# Designing a minibinder along the edge of a bacterial Ig-like domain

The surface covered by this binder was a largely hydrophobic stretch of strand and loop, with two acidic side chains among the greasy ones. It belonged to a bacterial Ig-like domain-containing protein from Microlunatus endophyticus, and the binder was a 94-residue miniprotein. All structures and binding effects described here were predicted by computer, not measured in a laboratory.

Target sequence: MSARLVLDRHTARPGDEVAHMIINDADRPLEFGLGYGLEQHTADGWVEIPVLDVFAAVGLGVDPGMTSRAMTMTVPGDLEPGRYRISKQIWVDQADDRPFRDREECICAEFTVEA

Starting binder sequence: GRPLPADITISERGRITVEAEPLDDDDDLEDALRFFRDRLPPFSEQLLRRGGLSLEDRARSLRRAIERRFDVLSADAERRGDRYRFRFTLRPRR

In the starting model, the binder's second strand paired with the target, with Ile16, Val18 and Ala20 making backbone hydrogen bonds to target Val51, Asp53, Phe55 and Ala57. The binder's first helix lay against target Pro50, Leu52 and Val54. Binder Arg15 and Arg83 formed salt bridges with target Asp53 and Glu48, respectively. Each variant was made from the best design so far, called the working design, and compared with it.

## The paired strand and its surroundings

Taken on its own, V18A appeared to disfavor predicted binding. Binder Val18, in the middle of the paired strand, had made backbone hydrogen bonds to target Asp53 and Phe55 and rested its side chain on Val54. With alanine, the binder could not be placed reliably. Alanine offers the same backbone groups, so the likely losses were valine's close fit and its preference for strand geometry.

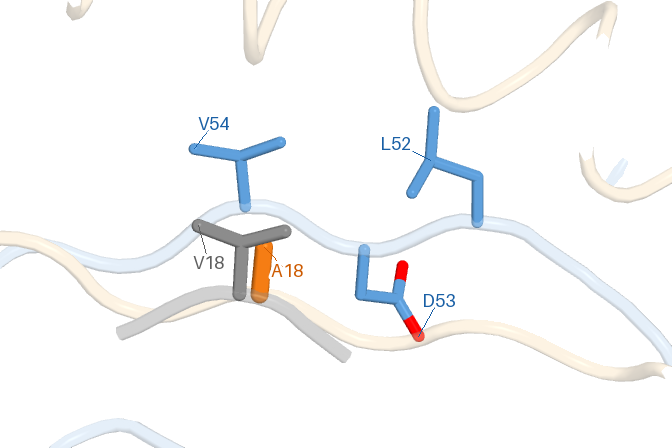
V18A is laid onto the earlier design's pose, with the old side chain gray, the new one orange and target Leu52, Asp53 and Val54 blue. Only one of the repeated predictions is pictured each time, with dashes for its possible hydrogen bonds; a bond that most other predictions lack is treated as absent in the text.

The P22N variant's computed binding underperformed the working design. Binder Pro22, in the loop just past the strand, had leaned on target Ala57, and the asparagine version had no dependable pose. Proline's ring both restrains the backbone and supplies a small nonpolar surface, and either may have mattered.

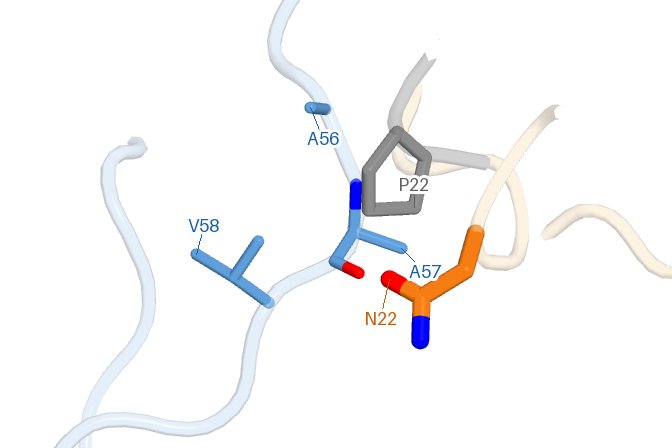
P22N is shown beside target Ala56, Ala57 and Val58.

Introduced into the binder, R13A/A20V/R87A gave an improved predicted affinity. Loop residue 13 traded arginine's contact with target Val47 for an alanine contact with Glu48. Val20 kept the backbone hydrogen bonds that Ala20 had made to target Phe55 and Ala57, while position 87, on the fourth strand, made no lasting contact either way. Valine may have steadied the strand's end, but this variant alone could not apportion the credit. All three swaps entered the working design.

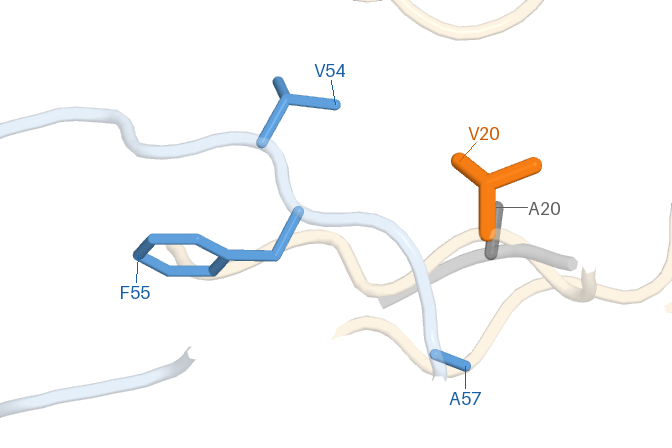
A20V is shown with target Val54, Phe55 and Ala57.

When the binder took on A77E, its modelled engagement with the target was preserved. Position 77, on the third strand, had no persistent target contact as alanine or glutamate, so the new charge apparently had little to act on. The swap was not kept.

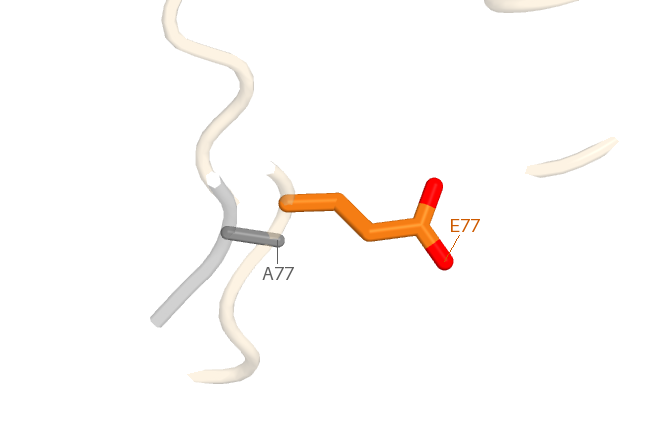
A77E is shown with no target residue near enough to draw.

## Around the target's Val54 and Phe55

With T17D/F36A in place, predicted binding fell sharply. Binder Thr17, on the paired strand, had lain against target Phe55, and Phe36, on the first helix, had covered Val54. No credible complex remained. Aspartate is a poor strand former and would bring negative charge near target Asp53, while alanine removes a large hydrophobic ring. Either swap could have been responsible.

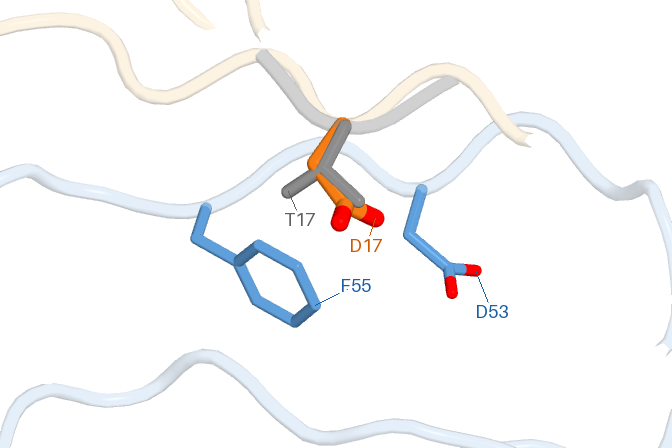
T17D is shown next to target Asp53 and Phe55.

Taken together, G14N/T17N/V18T appeared to disfavor binding strongly in the model. Binder Gly14, at the start of the paired strand, had only grazed target Pro50 and Val51, whereas Thr17 and Val18 had sat on Phe55 and Val54. The variant's position on the target became uncertain. Threonine has nearly valine's shape but puts a hydroxyl into a greasy contact, and asparagine favors strands less than threonine does. These were plausible costs, though they could not be separated.

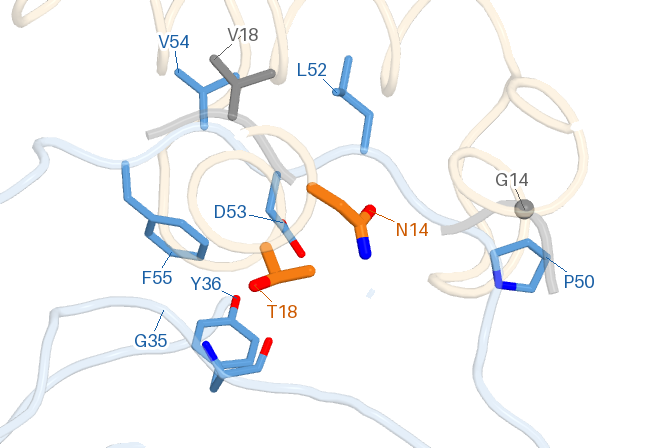
V18T and G14N are laid onto the earlier design's pose, near target residues including Pro50, Leu52 and Val54.

The E19T/L48P/R83Y variant's predicted binding lagged far behind the working design. Three binder contacts were at stake: strand residue Glu19, which by now rested on target Ala57, helix residue Leu48 on Pro50, and the salt bridge from Arg83 to Glu48. The model found no convincing way to seat the variant. Proline tends to break helices and tyrosine cannot replace a positive charge, so there was more than one suspect.

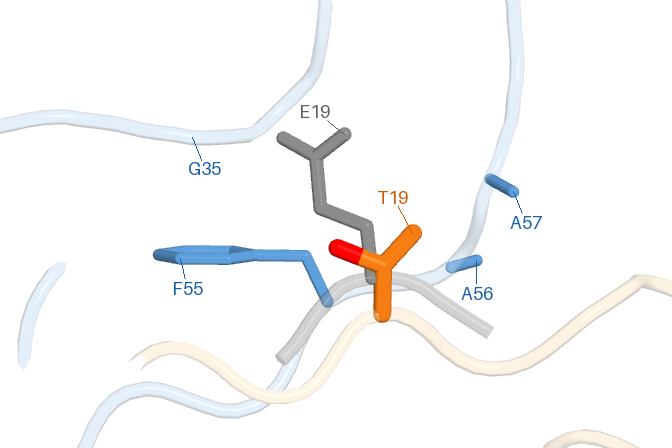
E19T is shown with target Gly35, Phe55, Ala56 and Ala57.

Introduced as a pair, A13R/V18L severely compromised the computed affinity. Binder Ala13 had touched target Glu48, and Val18 had anchored the strand beside Val54, but the variant lacked a reliable pose. Since arginine at 13 had been compatible with docking in the starting design, leucine was the likelier cause, though it was not tested alone. Smaller, more polar and larger residues at 18 had now all appeared in weaker designs, suggesting a snug site suited to valine.

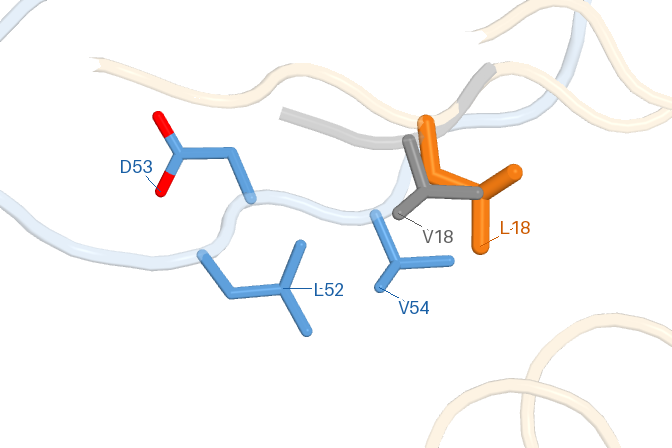
V18L is shown against target Leu52, Asp53 and Val54.

Once the binder took on E21D/F36E, its expected engagement was badly impaired. Binder Glu21, in the loop, had only brushed target Ala57, whereas Phe36 had packed against Val54. No well-defined complex emerged. Burying a carboxylate against valine is costly, and both variants lacking Phe36 had fared very poorly. That pointed to a need for hydrophobic bulk there, although each carried a second swap.

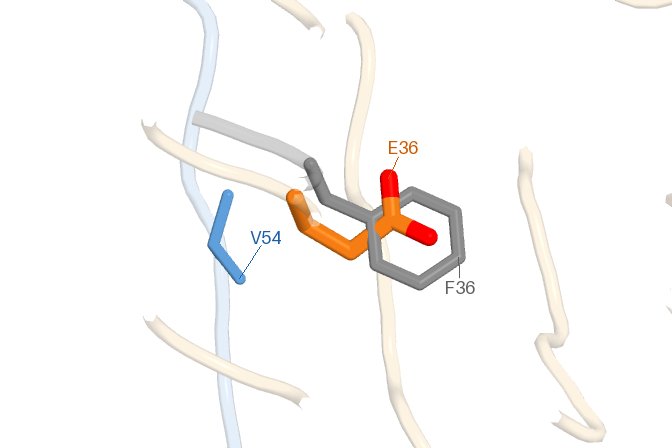
F36E is shown facing target Val54.

With V20A in place, modelled binding fell. This reversal kept the backbone hydrogen bonds from binder position 20 to target Phe55 and Ala57. Elsewhere, however, binder Pro22 lost its contact with target Ala57, Leu40 lost its contact with Leu52, and Arg80 came close to the like-charged target Arg101. The single swap showed that valine itself was useful at 20, perhaps because its branched side chain held the strand in a way that seated the whole binder better. Val20 stayed.

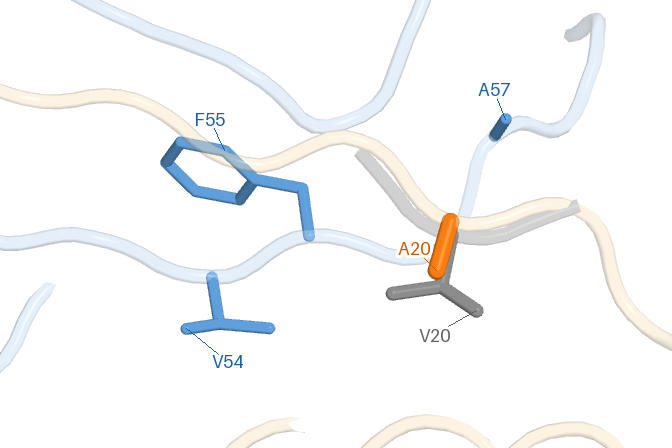
V20A is shown with target Val54, Phe55 and Ala57.

## The first helix and the flanks of the site

As a pair, L33M/R85Y appeared to favor predicted binding. Met33, on the binder's first helix, lay against target Val54, Phe55 and Ala56, as leucine had. Position 85, on the fourth strand, had no stable target contact before or after, and binder Arg15 gained packing against target Asp53. Flexible methionine may have fitted the hydrophobic patch more closely, but the contacts did not reveal which swap helped. Both were carried forward.

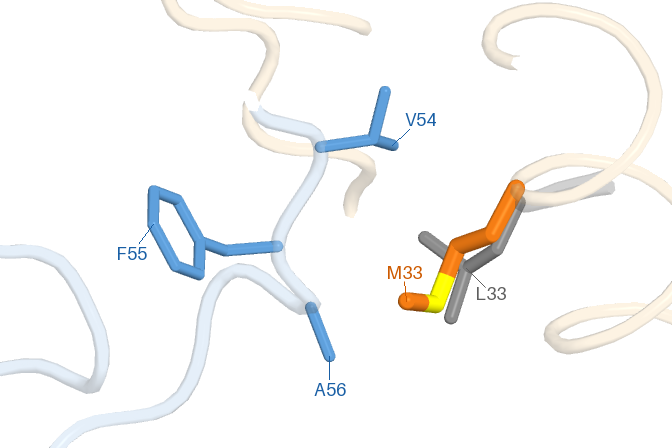
L33M is shown over target Val54, Phe55 and Ala56.

The S11V/I16V/M33Q variant's computed binding underperformed the working design by a wide margin. Binder Ser11, on the first strand, had hydrogen-bonded to target Glu48. Ile16 had paired with the target backbone and packed on Leu52, and Met33 had covered Val54 through Ala56. The variant had no trustworthy placement. It removed a hydroxyl, shortened a hydrophobic side chain and put a polar amide on a greasy patch, any of which could have hurt.

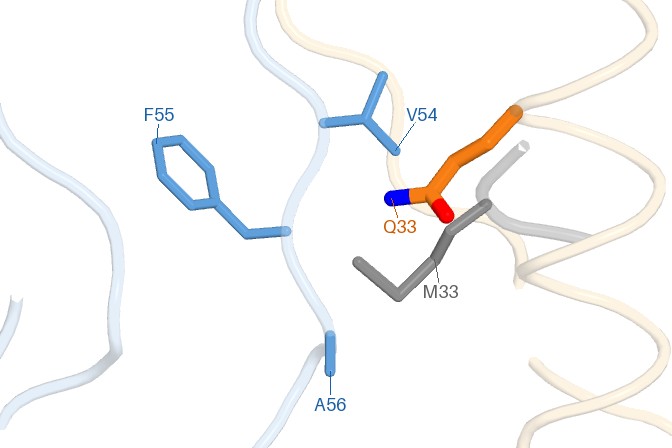
M33Q is laid onto the earlier design's pose beside target Val54, Phe55 and Ala56.

Introduced together, S11F/P22V gave a greatly weakened predicted affinity. Binder Ser11 had bonded to target Glu48 and Pro22 had touched Ala57, but the new binding mode was unresolved. Phenylalanine cannot supply serine's hydrogen bond. Valine keeps position 22 nonpolar, so this result and P22N were both consistent with a role for proline's rigidity, though the swap at 11 clouded that inference.

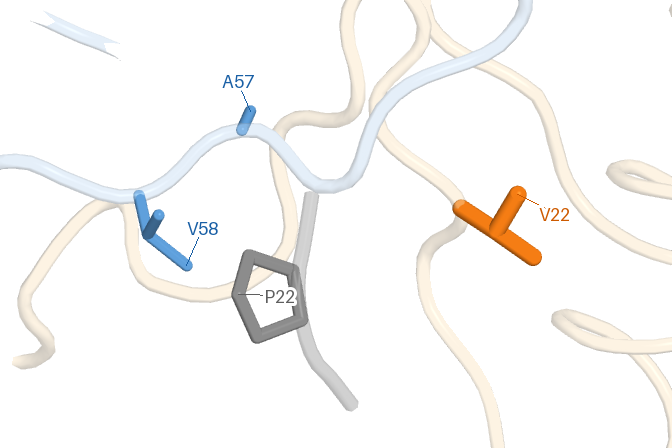
P22V is laid onto the earlier design's pose near target Ala57 and Val58.

When the binder took on S44H, its modelled engagement was greatly enhanced. Ser44, on the first helix, had scarcely reached target Leu52. Histidine packed against both Val51 and Leu52 and hydrogen-bonded to the backbone of Pro50. Binder Arg15 also gained packing on target Pro50 while losing it on Asp53, and binder Leu29 lost contact with Ala56. The ring probably filled space that serine had left open, with a flat face for the hydrophobic side chains and a polar edge for the backbone. His44 joined the working design.

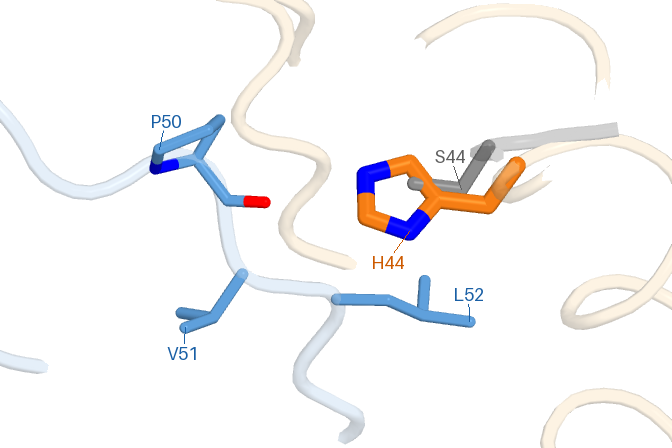
S44H is shown with target Pro50, Val51 and Leu52.

## The outer strands and second helix

With D7V/R58K/A65H in place, predicted binding stayed level. Binder position 7 lay on the first strand and positions 58 and 65 on the second helix. None held a target contact before or after, which probably explained the tolerance. These swaps were not adopted.

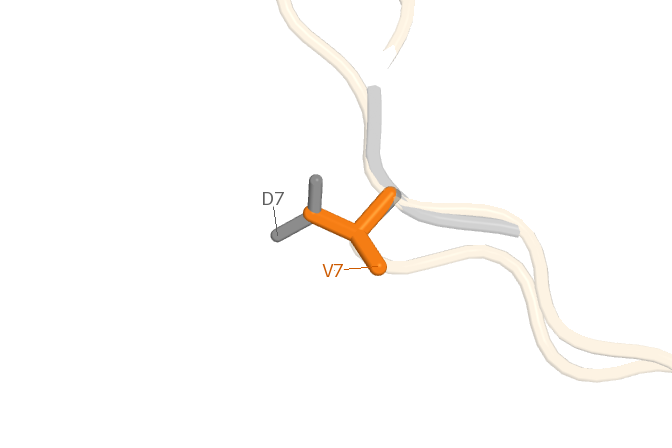
D7V is shown with no target residue within drawing range.

Taken on its own, D76A appeared to be binding-neutral in the model. Neither aspartate nor alanine at this position on the binder's third strand made sustained contact with the target. Binder Arg80 no longer sat close to target Arg101, but relieving that like-charge approach brought no evident gain, and the working design was unchanged.

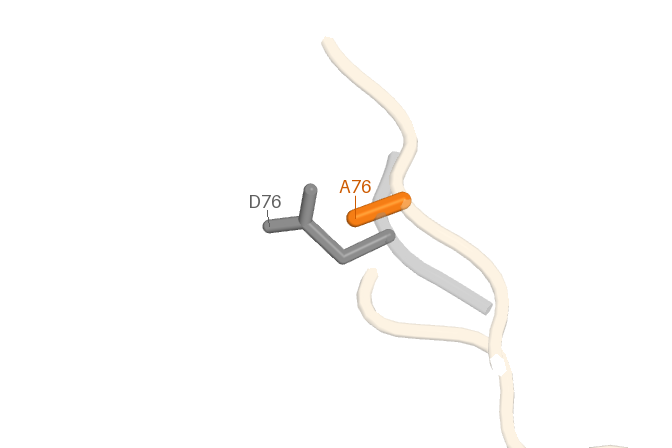
D76A is shown with no target residue close enough to include.

The D76A/A77E variant's expected binding paralleled the working design. The pair shifted a negative charge one place along the binder's third strand, and neither position engaged the target. Like the two single swaps, it was left behind.

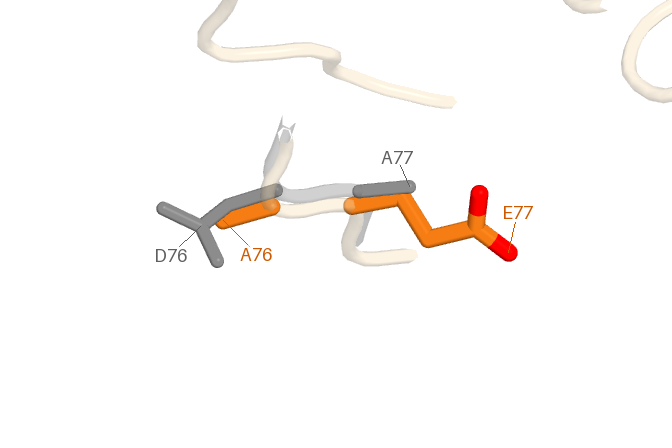
D76A and A77E are shown with no target residue near enough to appear.

## The whole interface

The best design carried R13A/A20V/L33M/S44H/R85Y/R87A. It was predicted to bind far better than the starting design, and its interface was modelled with confidence.

Final binder sequence: GRPLPADITISEAGRITVEVEPLDDDDDLEDAMRFFRDRLPPFHEQLLRRGGLSLEDRARSLRRAIERRFDVLSADAERRGDRYYFAFTLRPRR

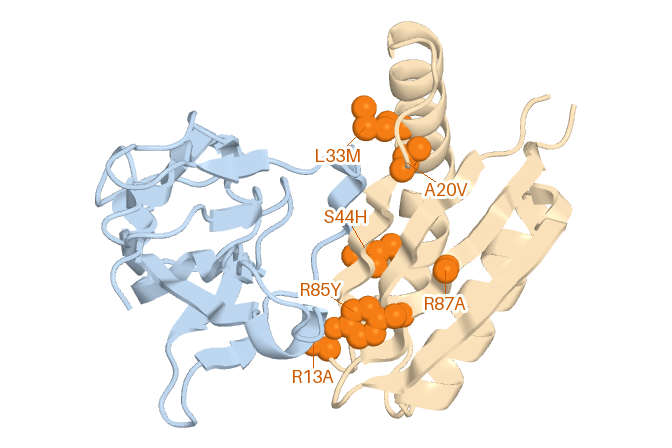
The final complex is shown with the target pale blue, the binder pale orange and the side chains that differ from the start as orange spheres.

The predictions favored a binder that pairs a strand with the target from Val51 to Ala57 and covers the adjacent hydrophobic side chains with a helix. On the binder's strand, single swaps supported valine at 18 and 20, followed by proline at 22 in the loop, while Ile16 and Thr17 were retained against target Leu52 and Phe55. On the helix, the clearest gain came from His44, which reached both the side chains and the backbone of target Pro50 through Leu52. Binder Met33, Phe36, Leu40, Pro41 and Leu48 completed the nonpolar cover, though none was tested alone.

Around that core, the favored design met target Asp53 with Arg15, Glu48 with Ser11 and Arg83, and Arg101 with Glu78, pairings whose individual worth was not established. The predictions argued against resizing Val18, shrinking Val20 or replacing Pro22. Less directly, they discouraged polar or charged residues over target Val54, proline at binder position 48, and removing the partners of target Glu48. Swaps at binder positions 7, 58, 65, 76 and 77, away from the contact surface, made little predicted difference.